# Side-chain changes at a nanobody interface with a MerR-type domain protein

The target is an HTH merR-type domain-containing protein from Candidatus Roizmanbacteria.

Target sequence: MSDKPKNQPSVSLDNLPDLMTIKEVSHLLRVSPLTIKRWGKKGKLPAIRINSRGDRRYKKEVILRLLGEEKKEE

Starting nanobody, numbered sequentially rather than by an antibody scheme: EVQLQASGGGLVQPGGSLRLSCAASGISFRRSMTSWYRQAPGKQREVVATIFAGGGTDYQDSVEGRFTISRDMAKNTVYLQMNSLKPEDTAVYFCNAIAYRGSIEDYWGQGTQVTVSS

Here is the predicted structure of the unmutated complex.
């Protein structure tokens, strides 16, 4: 068995939606949807609810802040 | 070239402690989200601790209070201090970094075995 997971290919920012689904975030960050929901509950990764079902979306800029890209403030 | 080197595993009695290290070259942990994962035989790999680029941390419920993730920016190394170890913590532990360097890039280190048995 492999000793480590395979790296995923680089992902260009131009190929990411401005609003990402939980599945897209899960693939990008290599964590389960449960972990993503936990990060949301703890305020680390806020989600937008986009319909009456409460489906979650994640702004691309919020995802990038986890990775160290600073959001510009006026 | 980016390399992550995980180390510090071993055999320990229940209640014991270990400190895992993940040293990086080619990236800075200041500009990455770094996590420790573990995988026990027959189980899915799971994240146990994360340190975000800004320094905030998150832990899986089963390890919170026992494990501490930290980093030393001068050594470009992330640590996992594991205290009060239980047999359930037995697994191969992997470090992972997700970094933004013009694109989003994903890097893994080799696993280090942690075995907790009486």
């Amino acid at each position: 068995m492999s000793d480590k997971p395979k790296n995923q290919p680089s992902v260009s920012l131009d190929n990411l939606p401005d609003l990402m689904t939980i599945k897209e975030v899960s693939h990008l960050l290599r964590v389960s949807p449960l972990t993503i929901k936990r990060w949301g509950k703890k305020g680390k990764l806020p989600a937008i609810r986009i319909n009456s079902r409460g489906d979650r979306r994640y702004k691309k800029e919020v995802i990038l802040r986890l990775l160290g890209e600073e959001k510009k403030e006026e | 070239e980016v390399q992550l080197q995980a180390s510090g595993g071993g055999l320990v009695q229940p209640g014991g402690s270990l400190r895992l290290s993940c040293a990086a070259s080619g990236i800075s942990f200041r500009r990455s989200m770094t996590s420790w994962y573990r995988q026990a035989p027959g189980k899915q790999r799971e994240v146990v601790a994360t340190i975000f680029a800004g320094g905030g941390t998150d832990y899986q419920d089963s390890v919170e209070g026992r494990f501490t993730i930290s980093r030393d920016m001068a050594k470009n190394t992330v640590y996992l201090q594991m205290n009060s170890l239980k047999p359930e913590d037995t697994a191969v532990y992997f470090c992972n970094a997700i970094a933004y360097r013009g694109s989003i890039e994903d890097y893994w280190g080799q696993g280090t075995q942690v075995t907790v048995s009486s």

All structures and binding outcomes here are computed predictions, with no experimental measurements behind them.

## CDR3 and CDR2

Trial 1 makes D106S in CDR3, where the aspartate forms a salt bridge with target R30 and a hydrogen bond to the backbone of target Q8. Were the binder to take on this change, predicted binding would stay about the same. Serine still contacts target Q8, now bonding backbone to backbone, so the salt bridge appears dispensable. The starting design remains the parent, the best design so far.

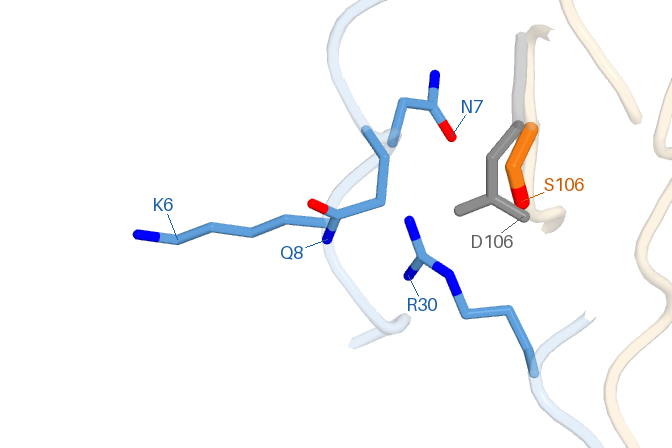
D106S near target Q8 and R30, with the old side chain gray, the new one orange and target residues blue. These views use one predicted model apiece and draw its polar contacts as dashes; the text follows the consensus of the predictions, so the two can differ.

Trial 2 combines Y100E+S103G+D106S. Besides the contacts of binder D106, this involves Y100, which lies against target L13 and E69, and S103, which grazes target S10 to S12. The combination is predicted to be binding-neutral. E100 keeps only the contact with target L13, suggesting that the ring is not essential.

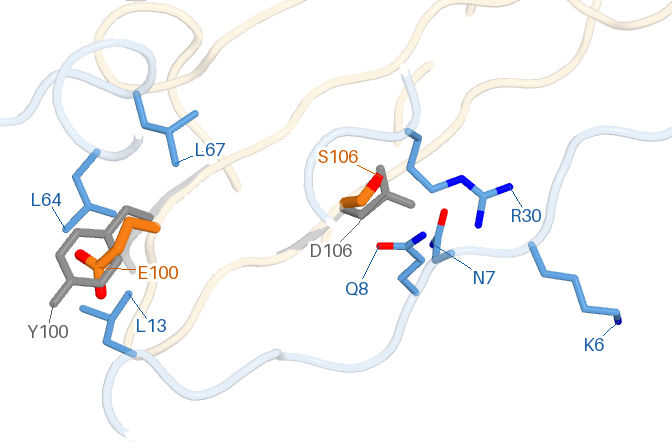
D106S and Y100E with target Q8, L13, R30 and L67.

Trial 3 makes D58I+I98A+I104L. Binder D58 pairs with target R38 and K42 and hydrogen-bonds to W39, while the two isoleucines together cover target L28, L29, L64 and L67. The changes are expected to make the binder far inferior to the parent. No reliable binding arrangement emerges. Lost charge pairing and disturbed hydrophobic packing are both plausible causes, but cannot be separated.

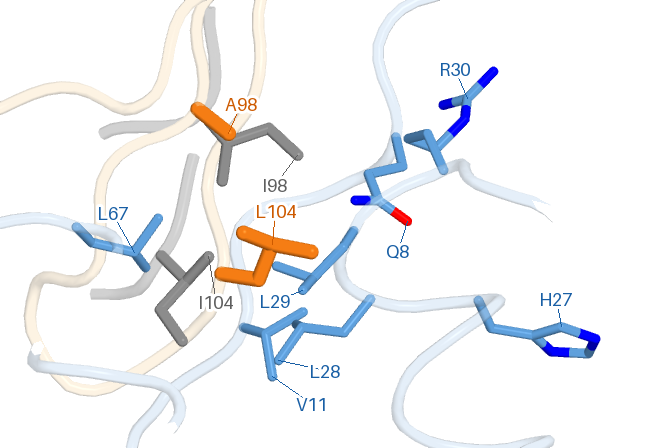
I104L and I98A, overlaid on the parent's pose, near target V11, L28, L29 and L67.

Trial 4 makes A53F in CDR2, where alanine sits against target L67 and shares a backbone hydrogen bond with target L66. Adopting it would bring a large predicted loss of binding. The variant cannot be placed with confidence, perhaps because such closely approaching backbones leave little room for a ring.

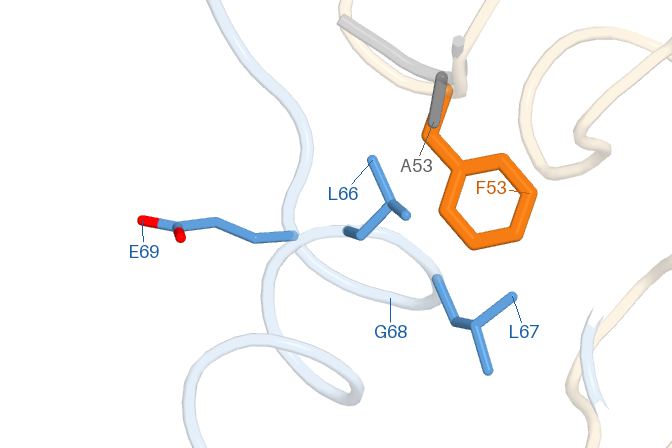
A53F beside target L66 to E69.

Trial 5 makes Y100A, removing the CDR3 ring that rests on target L13 and E69. For this binder, the change is predicted to help binding. A100 contacts target L67, and binder G102 gains a backbone hydrogen bond with target L13, although I104 loses target L64. The smaller side chain probably lets the loop settle closer. Y100A is carried forward.

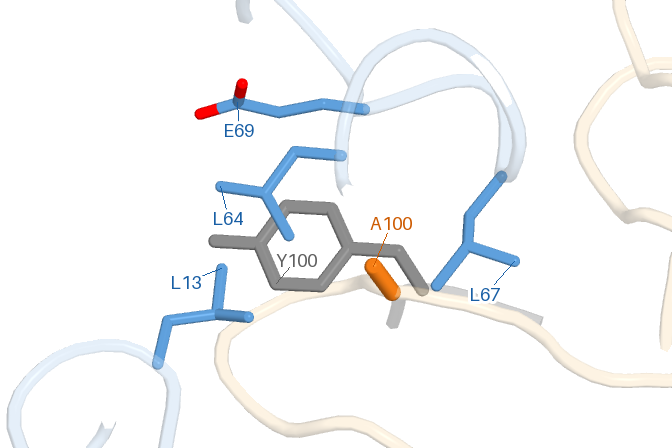
Y100A among target L13, L64, L67 and E69.

## The hydrophobic patch and its borders

Trial 6 makes M33L in CDR1, where methionine reaches target L29, W39 and L67. In predicted binding, this leaves the binder inferior to the parent. Leucine exchanges target L29 for L66, and binder A100 loses target L67. The longer, unbranched methionine seems better able to span this patch.

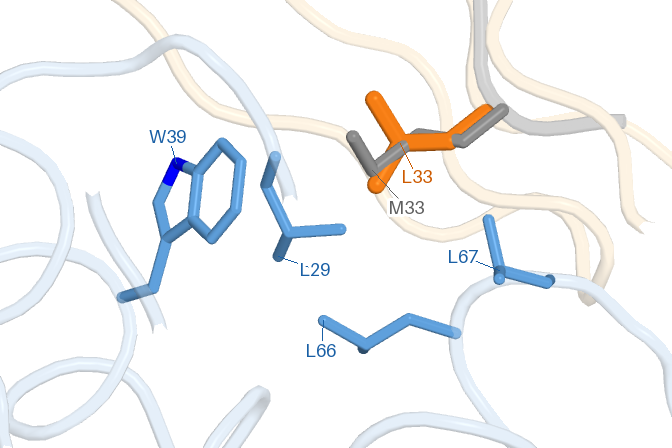
M33L with target L29, W39, L66 and L67.

Trial 7 makes S103Y, replacing a CDR3 serine that only skims target S10 to L13. Were the binder to adopt it, computed binding would be essentially unchanged. Tyrosine lies against target S10, V11 and S12, but covering this largely polar loop apparently adds little.

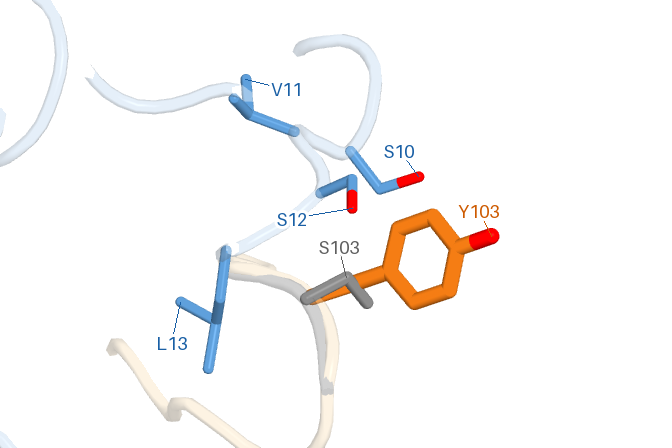
S103Y alongside target S10 to L13.

Trial 8 makes T57Y+D58Y+G102W. Binder T57 brushes target K44, D58 pairs with target R38 and K42, and G102 bonds to the backbone of target L13. The set is predicted to hinder binding. Y57 remains peripheral, Y58 touches target R38 and W39 without the salt bridges or hydrogen bond, and W102 loses the backbone bond. The lost polar contacts at either site could be responsible.

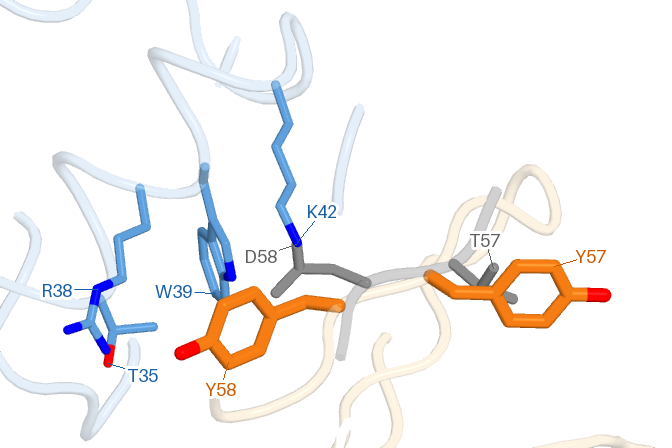
D58Y and T57Y near target T35, R38, W39 and K42.

## CDR3 along the target's N-terminal segment, and CDR1

Trial 9 makes D106T, replacing the aspartate that engages target Q8 and R30. The change is expected to make the binder superior to the parent. Threonine retains only packing against target Q8, so the contacts do not explain the gain. Since serine was neutral, threonine's branching may matter, perhaps by favoring an extended backbone. D106T is carried forward.

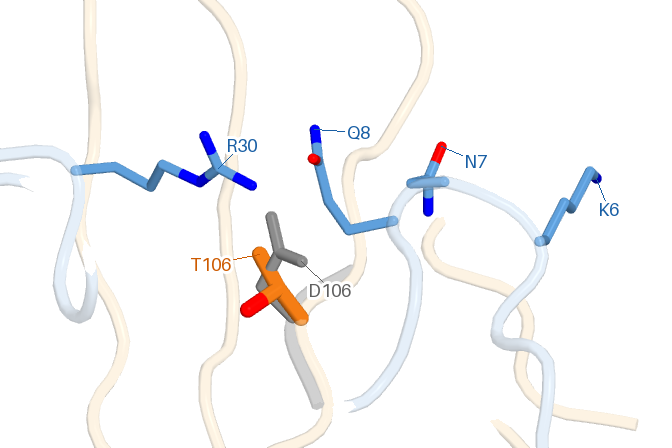
D106T with target K6, N7, Q8 and R30.

Trial 10 makes R31K+S32A+S103R. In CDR1, R31 touches target E70 and S32 bonds to the backbone of target L67, while S103 in CDR3 skims target S10 to L13. Taking on all three would produce no clear change in predicted binding. Both CDR1 contacts fade, whereas R103 hydrogen-bonds to target S10 and lies along S10 to S12. These effects may cancel, or each may be small.

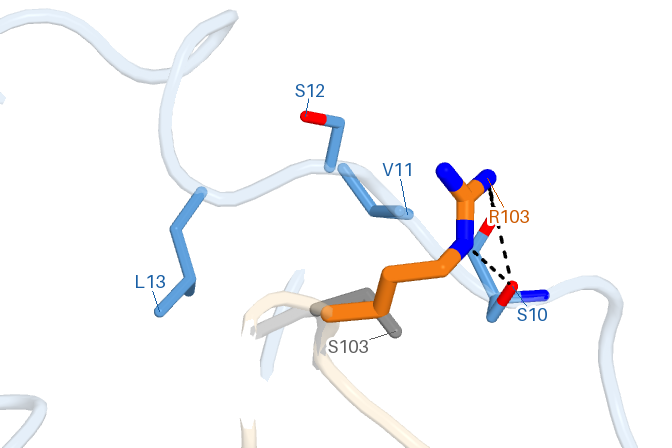
S103R alongside target S10 to L13.

Trial 11 makes Y107E at a CDR3 tyrosine in only marginal contact with target N7. For this binder, the change hinders modelled binding. Glutamate finds no stable partner, and the binder shifts, losing backbone hydrogen bonds to target N7, V11 and L13 while gaining one to R30. The tyrosine may therefore support the loop's shape.

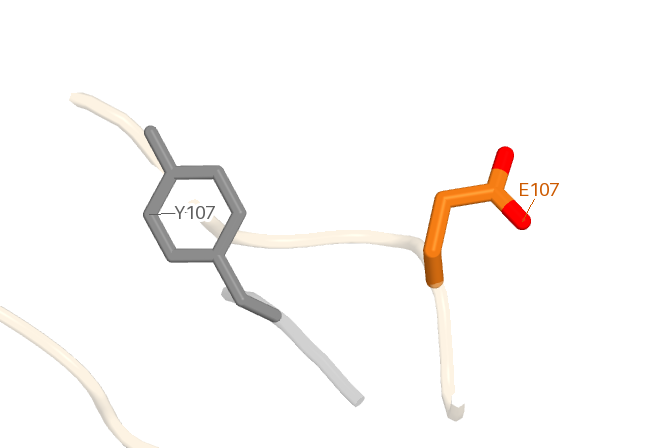
Y107E, with the parent overlaid on the new pose and no target residue near enough to draw.

Trial 12 isolates S32A, at the serine whose backbone bonds with target L67. The variant is predicted to be on par with the parent. Alanine keeps only a glancing contact there, suggesting that the bond contributes little.

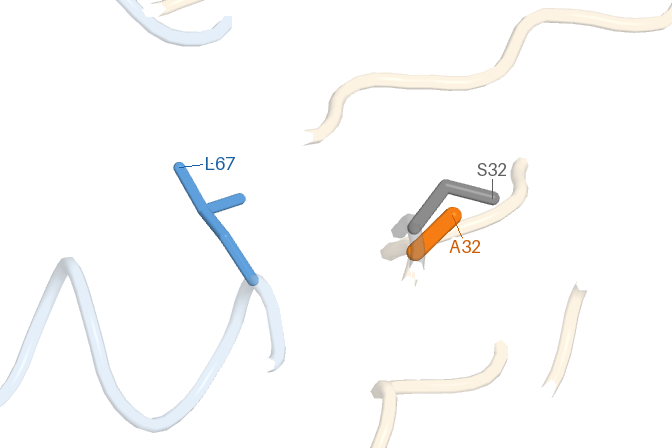
S32A beside target L67.

## CDR positions around target L66 and L67

Trial 13 makes F52M in CDR2, where the ring lies against target W39, K44 and L66. Were the binder to take it on, the expected result would be a loss of binding. Methionine reaches the same three residues, while binder T57 gains a hydrogen bond to target K44 and V47 loses target V31. A flat, rigid ring probably fits beside the tryptophan better than a flexible chain does.

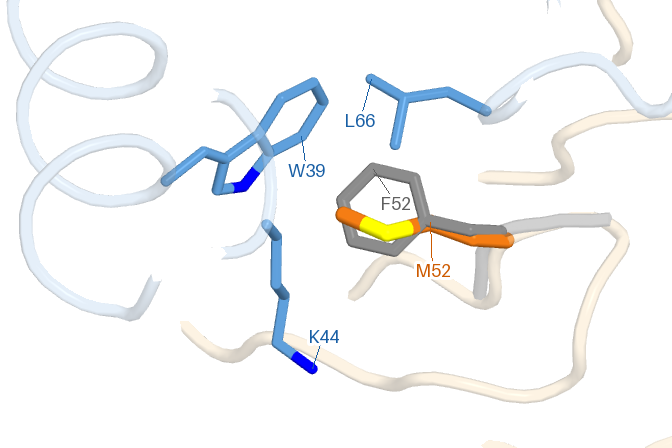
F52M with target W39, K44 and L66.

Trial 14 makes A100F, where the parent's alanine touches target L67 and E69. This change is computed to hinder binding. Phenylalanine adds contacts with target L13 and L64, and binder I104 trades target L16 for L64, but the backbone bond from G102 to target L13 disappears. That bond was also absent with tyrosine, so a ring here appears to obstruct backbone pairing.

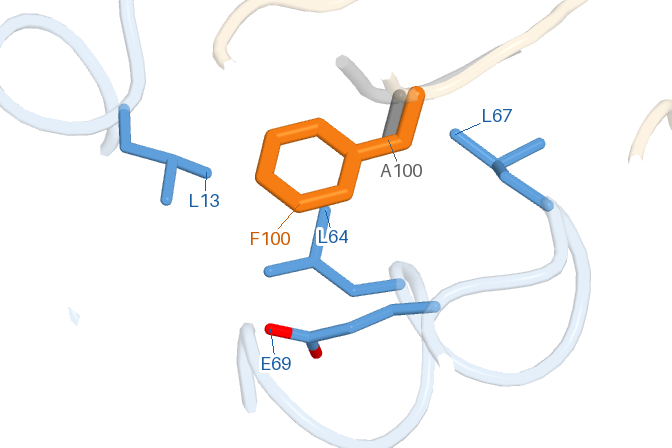
A100F among target L13, L64, L67 and E69.

Trial 15 makes S32A+A99R+I104V. Binder S32 bonds with target L67, which A99 only grazes, and I104 contacts target L13, L16, L28 and L67. Together the changes are predicted to make the binder superior to the parent. V104 keeps target L28, L67 and the backbone bond to V11, while A32 and R99 scarcely reach target L67. No new contact explains the gain. S32A was neutral alone, but the other two changes are not isolated. All three are carried forward.

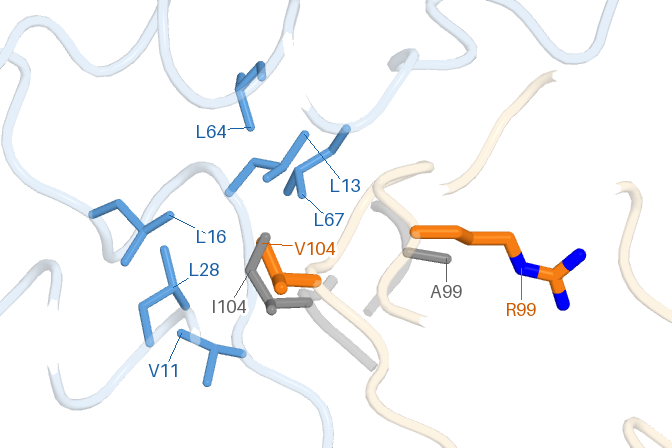
I104V and A99R near target V11, L13, L16, L28 and L67.

Trial 16 makes F29L at a CDR1 position with no persistent target contact. Adopting it would leave predicted binding about the same. The leucine likewise stays out of the interface, and a new salt bridge between binder E64 and target K42 brings no evident benefit.

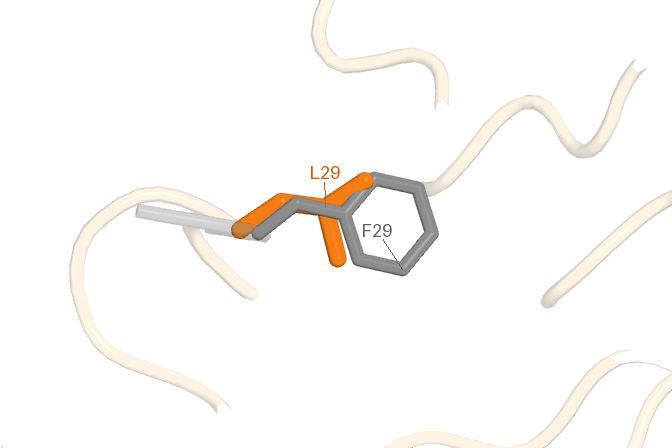
F29L in the binder, with no target residue near enough to draw.

Trial 17 makes A53F+R101K+Y107H. Binder A53 adjoins target L66 and L67, R101 forms a salt bridge with target E70, and Y107 brushes target N7. The combination is predicted to hinder binding severely. F53 touches target L67 and G68 but loses the backbone bond to L66, K101 disengages, and H107 remains marginal. Binder M33 also moves from target L29 to L66. A53F is a likely contributor given trial 4, though the other changes may add to the loss.

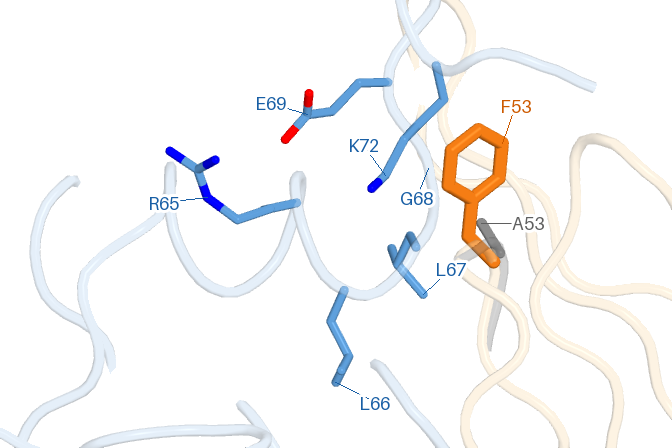
A53F near target R65 to E69 and K72.

## The whole interface

The best design is that of trial 15, carrying S32A+A99R+Y100A+I104V+D106T. It is predicted to bind far better than the starting nanobody, and its interface is modelled with moderate confidence.

Final sequence: EVQLQASGGGLVQPGGSLRLSCAASGISFRRAMTSWYRQAPGKQREVVATIFAGGGTDYQDSVEGRFTISRDMAKNTVYLQMNSLKPEDTAVYFCNAIRARGSVETYWGQGTQVTVSS

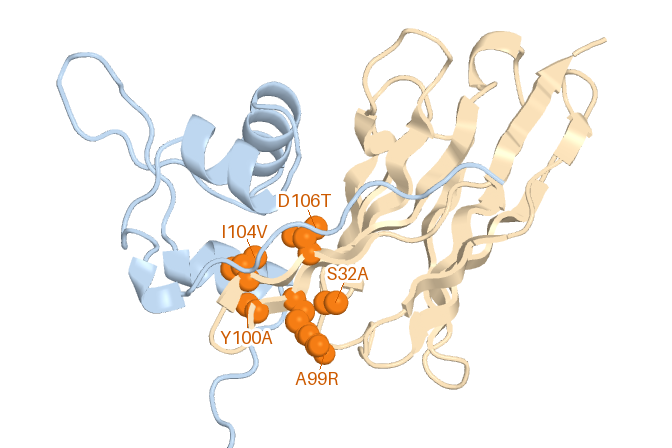
The final complex, with the target pale blue, the binder pale orange and side chains that differ from the start as orange spheres.

The predictions favor a binder that covers target L28, L29, W39, L66 and L67 with well-fitted hydrophobic side chains: methionine at 33, an aromatic ring at 52, and the aliphatic I98 and V104. Beside this patch, acidic D58 meets target R38 and K42, and basic R31 and R101 meet target E70, although none of these charges is tested alone. Framework F94 and W108 rest on target K4 and P5.

Close backbone approach also appears important. The favored residues are small ones at binder positions 53, 100 and 102, with threonine at 106 and tyrosine retained at 107, whereas positions 29, 32 and 103 tolerate the changes tried. The predictions argue against rings at 53 or 100, leucine at 33, methionine at 52 and glutamate at 107, and against adding side-chain contact at the expense of backbone hydrogen bonds to target L13 or L66.